A proline, an unusual residue to find in a strand, sits beside a valine in the binding site of the target, an Archease domain-containing protein from Amycolatopsis. Elsewhere the site offers threonine, serine, cysteine and several glutamates.

Target sequence: MVRLPGAGCTVDHVGSRALADRDGRRPVHAADLRIRAWAACREACLAEAVEAMVRSFLGRVPRPSSDVRFSVSGGSDTDLLRALLTRAIDCIRVLNRIPVSVTVVPTATGLSVECATVDAGAVLPCGALPKRVSATGLRCEPASDGRWLATALIDV

Starting minibinder, 92 residues: DRARELRRLFRERQAEMSRRIQELQREAARRRAEARARGEPEPEPEAEPPPEQAVTELWKQMQEALREGERTGDYARARREIREIMRRFRAL

This is the structural model for those sequences.
Amino acid sequence: MVRLPGAGCTVDHVGSRALADRDGRRPVHAADLRIRAWAACREACLAEAVEAMVRSFLGRVPRPSSDVRFSVSGGSDTDLLRALLTRAIDCIRVLNRIPVSVTVVPTATGLSVECATVDAGAVLPCGALPKRVSATGLRCEPASDGRWLATALIDV
Amino acid sequence: DRARELRRLFRERQAEMSRRIQELQREAARRRAEARARGEPEPEPEAEPPPEQAVTELWKQMQEALREGERTGDYARARREIREIMRRFRAL
């Protein structure tokens, strides 16, 4: 039996509208980005989720040039996932820094997050930038096989 | 390559630390539930750091080692530092 790797992710474009209509035949509509991530622990799973979101629009990952540090808090693992992804989107959209290598450590009040970042001006995105975490489709939980799973829908 | 191997090592070691934190948190929750069942006063959150804090401090050091290795490309040094941190973790 082939086993899945201990950590990983998938990224799919999900939408209610057609995506391939740019060259004048049909308009390309915005679609949700579905992220699924898994890892051996919650913190690694959360990091995988952020990195998956970044890889959806950034093909090759350059060597990072700077760091960003922040904390998030939340009453549930799903709240922590939402807060983490929201802060990562803010890093991209407001700070113009792309978190390409993410590490997450638990704290008494939530999570301590440190990201190695690249300047968004130094890269050429190959996909749409994330806008926000969708209100639906967000999960972060342990699975029956002992791994952790995270799922999120991201508006792009 | 060497960067991917360093990140794999980090992920494996952080999973050990995460399991330890969960064990400590479950133990604390169990003690609170037992005190409540006996009608004893529940312990207040301590002014002292919680027992898992020693683990999270080592975890942060391991995170710093990973980031320095990624920044400098000196993956062998980063791996040595992570292994030293794990020795201290296991001695807790």

Every structure and binding outcome here comes from computation rather than experiment.

At the start, the binder's first helix reaches target C41, E48 and E51, while its second lies against the strand bearing target T103, V105 and that proline, P106. Each new design is made from the best one so far, called the working design.

## Design 1

Is the variant with W to H at position 59, Q to N at 63 and R to N at 71 affinity-enhancing, affinity-reducing or neutral?

It is predicted to be strongly affinity-reducing and is dropped. In the second helix, W59 rests against target E43, V105 and P106, Q63 hydrogen-bonds to target T103, and R71 grazes target R63. The variant cannot be placed reliably. Its smaller side chains may cover the strand poorly.

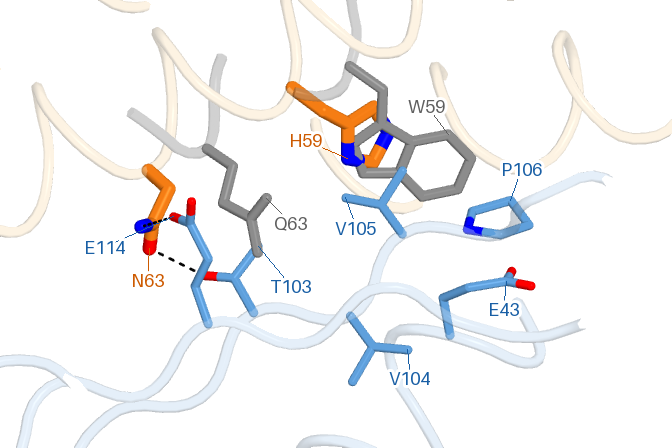
Q to N at 63 and W to H at 59 near target E43, T103, V105 and P106, with old side chains gray, new ones orange and target residues blue. Only one of the repeated predictions is pictured each time, with dashes for its possible hydrogen bonds; the text counts only contacts that most of the models share.

## Design 2

Does T to I at position 56, with E to R at 64, improve binding?

Yes, predicted binding improves, and this becomes the working design. Position 56 skims target V105 and P106 before and after. Binder E64 forms a salt bridge with target R69 but sits near the like-charged target E114, whereas R64 has no lasting contact. Relieving that repulsion may help, and binder R67 also settles against target S101.

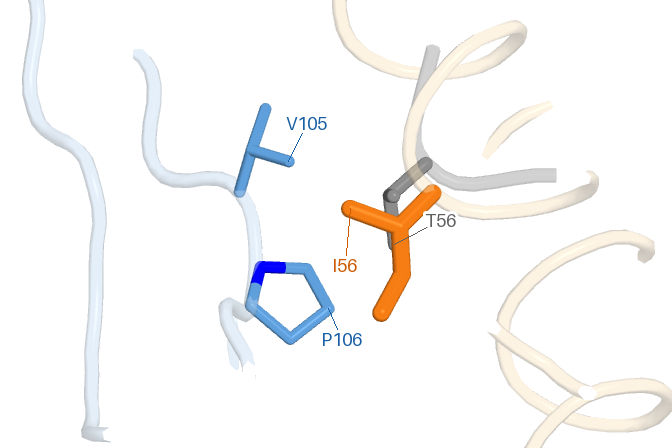
T to I at 56, beside target V105 and P106.

## Design 3

Would swapping the working design for one with K to R at position 60 and L to H at 66 improve our hit?

No, a large setback is predicted, so neither mutation stays. Binder K60 and L66, in the second helix, only brush target V105 and T103 respectively. Such light contacts do not explain why the variant has no dependable binding mode.

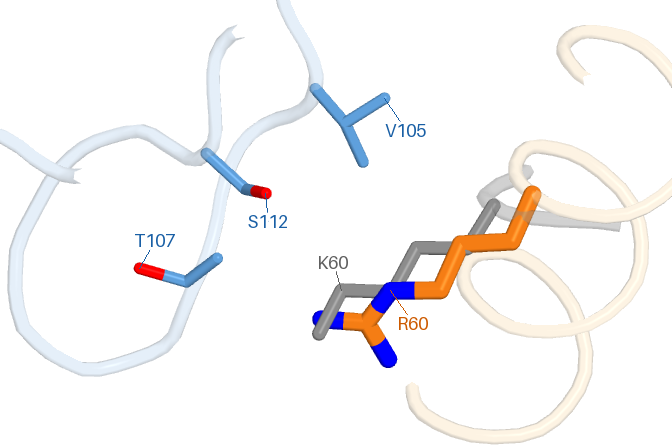
K to R at 60, with target V105, T107 and S112.

## Design 4

F to Y at position 10 and I to V at 21: good idea or bad idea for binding?

Bad idea as a pair: predicted binding drops, and the working design stands. The binder sits differently, with the first-helix ring at 10 moving from target T103 to C41 and position 21 losing its faint contact with target P106. Neither mutation can be blamed alone.

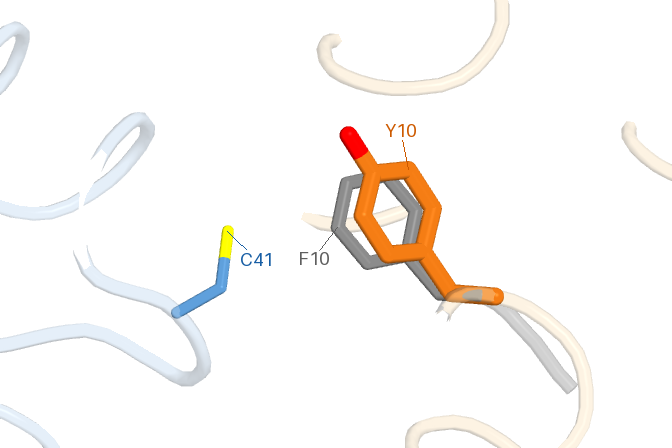
F to Y at 10 near target C41, with the binders superimposed.

## Design 5

If F to L at position 10, Q to I at 22 and R to Y at 67 were the only differences from the working design, would binding remain the same?

No, it is expected to fall sharply, and the variant is discarded. No convincing complex emerges. Binder Q22 has no regular partner, but F10 leans on target T103, and R67 hydrogen-bonds to target S101, T103 and the backbone of E114. Tyrosine probably cannot reproduce the network made by arginine's branched tip.

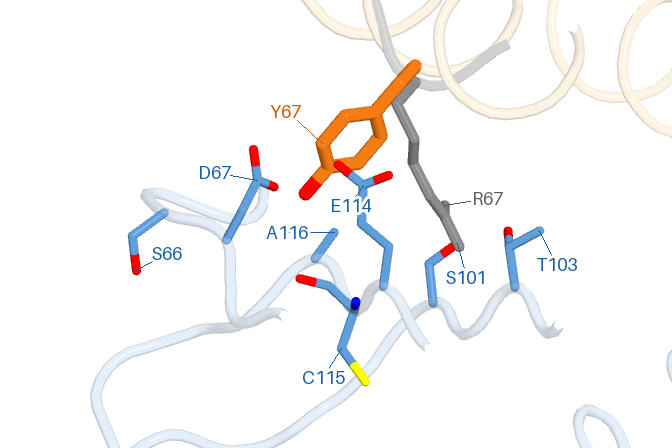
R to Y at 67, overlaid on the earlier pose near target S101, T103 and E114.

## Design 6

Is Q to F at position 14, with Q to N at 63, harmful or helpful to the complex?

Very harmful, by prediction, so both are left behind. Binder Q14 lies against target C41, while Q63 hydrogen-bonds to the backbone of target T103 and touches V105 and E114. The variant's placement is uncertain. Phenylalanine may crowd the first contact, or asparagine may hold its amide short of a partner.

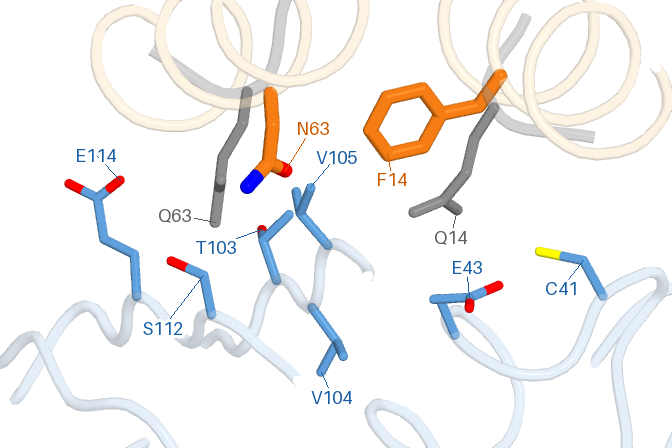
Q to N at 63 and Q to F at 14, overlaid on the earlier pose near target C41, T103, V105 and E114.

## Design 7

Does the variant with R to K at position 7, L to R at 66 and E to Q at 70 count as affinity-enhancing, affinity-reducing or neutral?

It is modelled as strongly affinity-reducing and is set aside. Binder R7 forms a salt bridge with target E51, while L66 and E70 make only glancing contacts. Lysine keeps the charge at 7, and without a trustworthy structure the cause stays unclear.

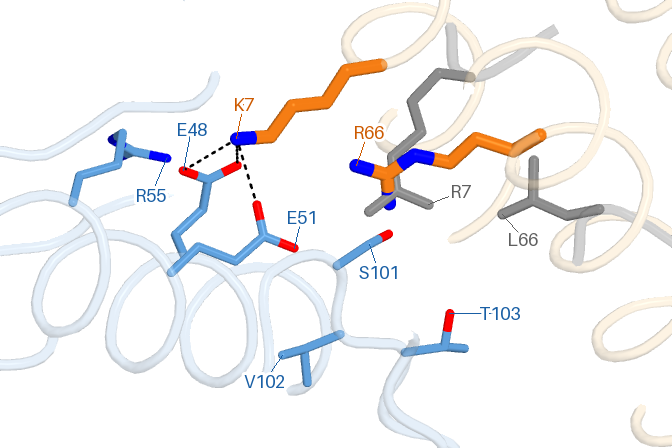
R to K at 7 and L to R at 66, with target E48, E51, S101 and T103.

## Design 8

Does R to Q at position 7, with R to I at 67, improve binding?

No, predicted binding is far worse, and both arginines stay. Glutamine lacks the charge that pairs with target E51, and isoleucine's side chain cannot hydrogen-bond to target S101 or T103. Either loss could explain why no clear docking arrangement appears.

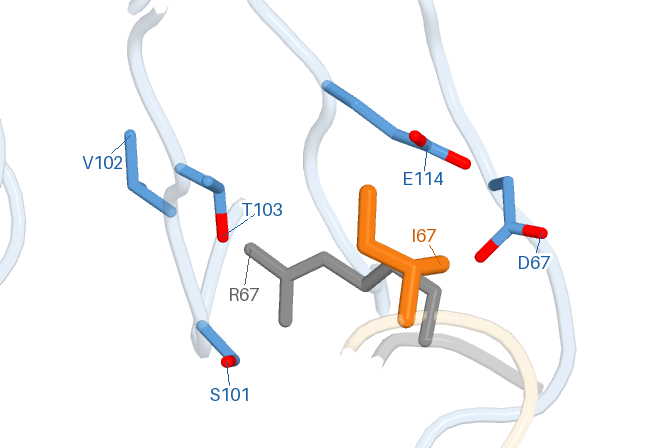
R to I at 67, overlaid on the earlier pose near target S101, T103 and E114.

## Design 9

Would adopting E to R at position 5 and I to V at 21 improve our hit?

Yes, an improvement is predicted, and both enter the working design. Position 5 makes no sustained contact either way, and V21 grazes target P106 just as isoleucine does. Nearby in the first helix, S18 gains a hydrogen bond to target E43, so the benefit may be indirect.

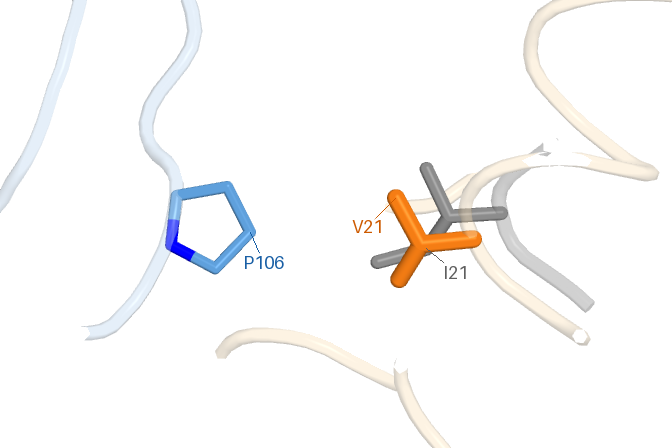
I to V at 21, beside target P106.

## Design 10

If F to Y at position 10 and E to P at 44 were the only differences, would binding remain the same?

No, it is expected to increase, and both are carried forward. Here Y10 keeps the ring against target T103, and binder Q14 gains contact with target A44. Binder position 44 lies in a loop without a stable target contact, where proline may limit flexibility. Compared with design 4, this suggests that how Y10 fares depends on the accompanying mutations.

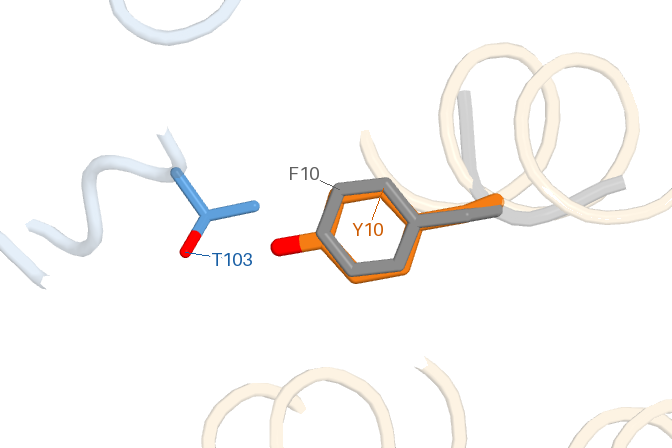
F to Y at 10, beside target T103.

## Design 11

Are I to T at position 56, E to R at 57 and Q to A at 63 harmful or helpful to the complex?

Helpful, by prediction, giving a new working design. Restoring T56 lightens the contact with target P106, and position 57 remains uninvolved. Binder A63 gives up a hydrogen bond to target T103 and contact with E114, yet still nestles against T103. Binder R11 now presses on target E48, perhaps because the smaller residues let the helices settle.

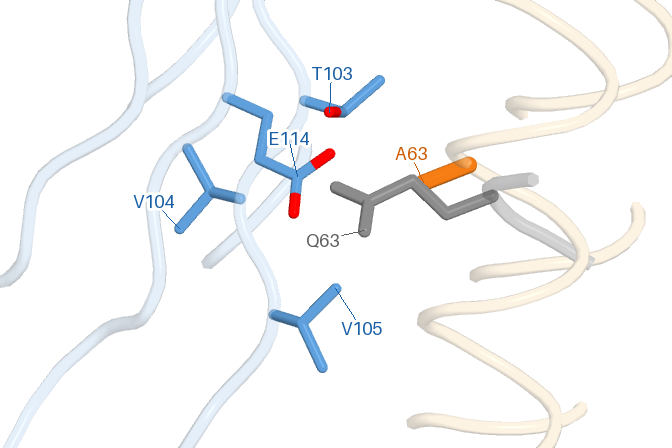
Q to A at 63, with target T103, V105 and E114.

## Design 12

Is the variant with R to G at position 7 and S to E at 18 affinity-enhancing, affinity-reducing or neutral?

It is computed to be strongly affinity-reducing and is rejected. The binder reorients, position 7 trades a faint contact with target S101 for one with A40, and position 18 leaves target C41. Glycine may loosen the first helix, and glutamate may be repelled by target E43.

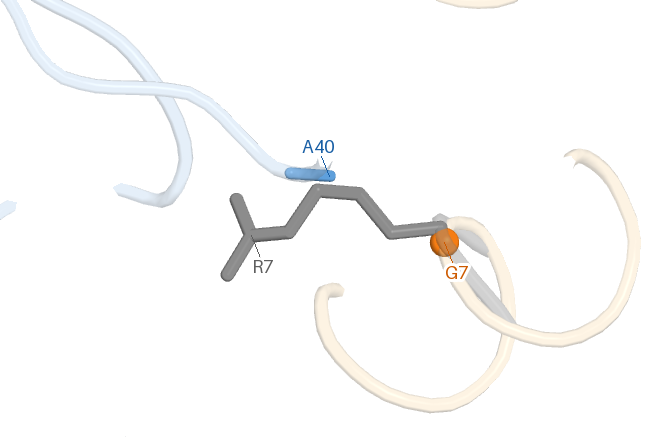
R to G at 7 near target A40, with the binders superimposed.

## Design 13

Does W to F at position 59, with R to V at 67, improve binding?

No, predicted binding is much worse, so neither is kept. The binder shifts: position 59 leaves target E43, V105 and P106 for C126 and G127, and position 67 leaves target D67, T103 and A116 for H13, V14 and A31. Binder R11 also stops pressing on target E48. The two large side chains probably help hold the second helix in place.

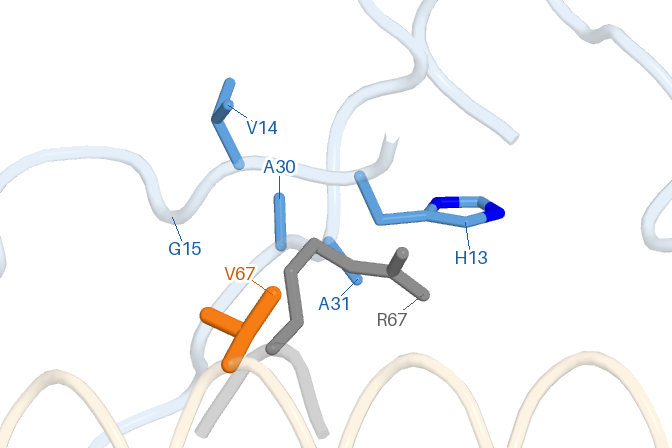
R to V at 67 near target H13, V14 and A31, with the binders superimposed.

## Design 14

Would switching to S to L at position 18, A to L at 63 and T to W at 72 improve our hit?

No, a major setback is predicted, and the working design stands. Binder S18 and A63 fit against target C41 and T103 respectively, and T72 skims target R63. All three replacements are bulkier, so crowding is plausible, though the variant's structure is too uncertain to show it.

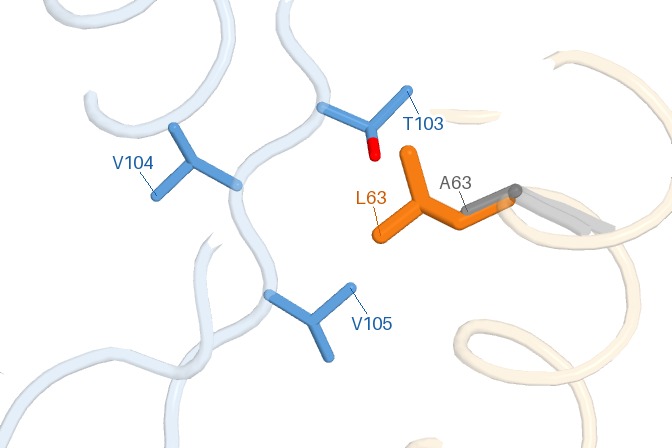
A to L at 63, overlaid on the earlier pose near target T103, V104 and V105.

## Design 15

Y to Q at position 10, R to K at 64 and E to Q at 70: good idea or bad idea?

Bad idea: modelled binding drops, and none is retained. Binder Q10 only grazes target T103. K64 loses the salt bridge that R64 by now makes with target E114, though it escapes the like-charged target R69. Q70 keeps the hydrogen bond to target S101. Elsewhere, binder Q14 leaves target C41, and binder R67 trades its bond to target T103 for a salt bridge with target D67, close to R69. Poorer coverage of T103 may contribute.

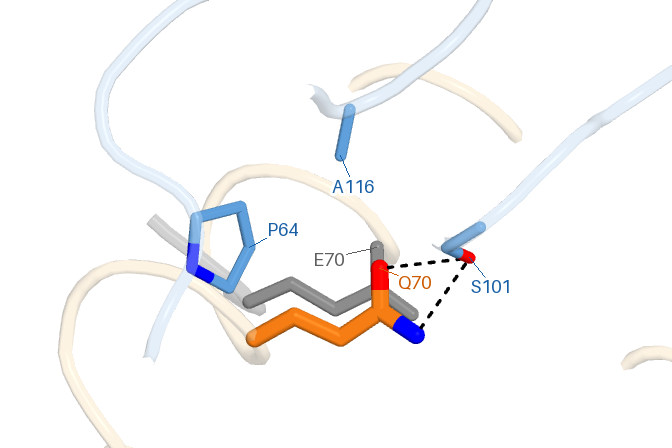
E to Q at 70, with target P64, S101 and A116.

## Design 16

If R to Y at position 11 and G to Q at 73 were the only differences, would binding remain the same?

Yes, it is predicted to stay about the same, so the working design is retained. Binder Y11 replaces salt bridges to target E48 and E51 with a hydrogen bond to E48 and contacts with target A7, A44 and E48. In a binder loop, Q73 hydrogen-bonds to target R63. Gains and losses may cancel.

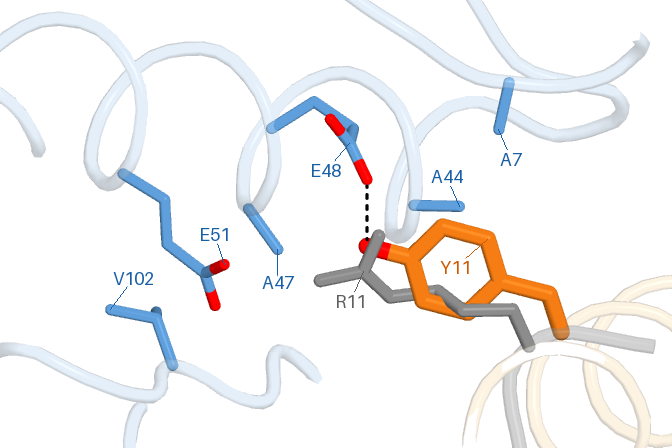
R to Y at 11, with target A7, A44, E48 and E51.

## What the target wants

The best overall is design 11, predicted to bind far better than the start, with a confidently modelled interface: DRARRLRRLYRERQAEMSRRVQELQREAARRRAEARARGEPEPPPEAEPPPEQAVTRLWKQMARALREGERTGDYARARREIREIMRRFRAL

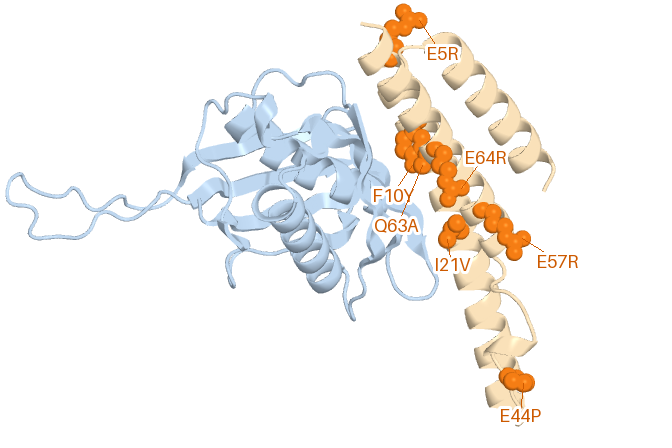
The final complex, with the target pale blue, the binder pale orange and side chains that differ from the start as orange spheres.

In the binder's first helix, the predictions favor an aromatic ring at 10 against target T103, glutamine at 14 against target C41 and A44, and a small serine at 18 beside C41. Arginine at 11 pairs with target E48 and E51, although tyrosine is tolerated alongside binder Q73.

In the second helix, they favor tryptophan at 59 over target E43, V105 and P106, lysine at 60 against V105, and compact alanine at 63 against T103. Arginine at 64 pairs with target E114, arginine at 67 hydrogen-bonds to T103, and a polar side chain at 70 bonds to target S101.

The predictions disfavor designs that shrink binder W59, replace R67, remove the ring at 10, or put large hydrophobic groups at 14, 18 or 63. Every design replacing binder R7 also fares badly, despite its faint final contact. Because mutations always come in groups, each preference remains an inference.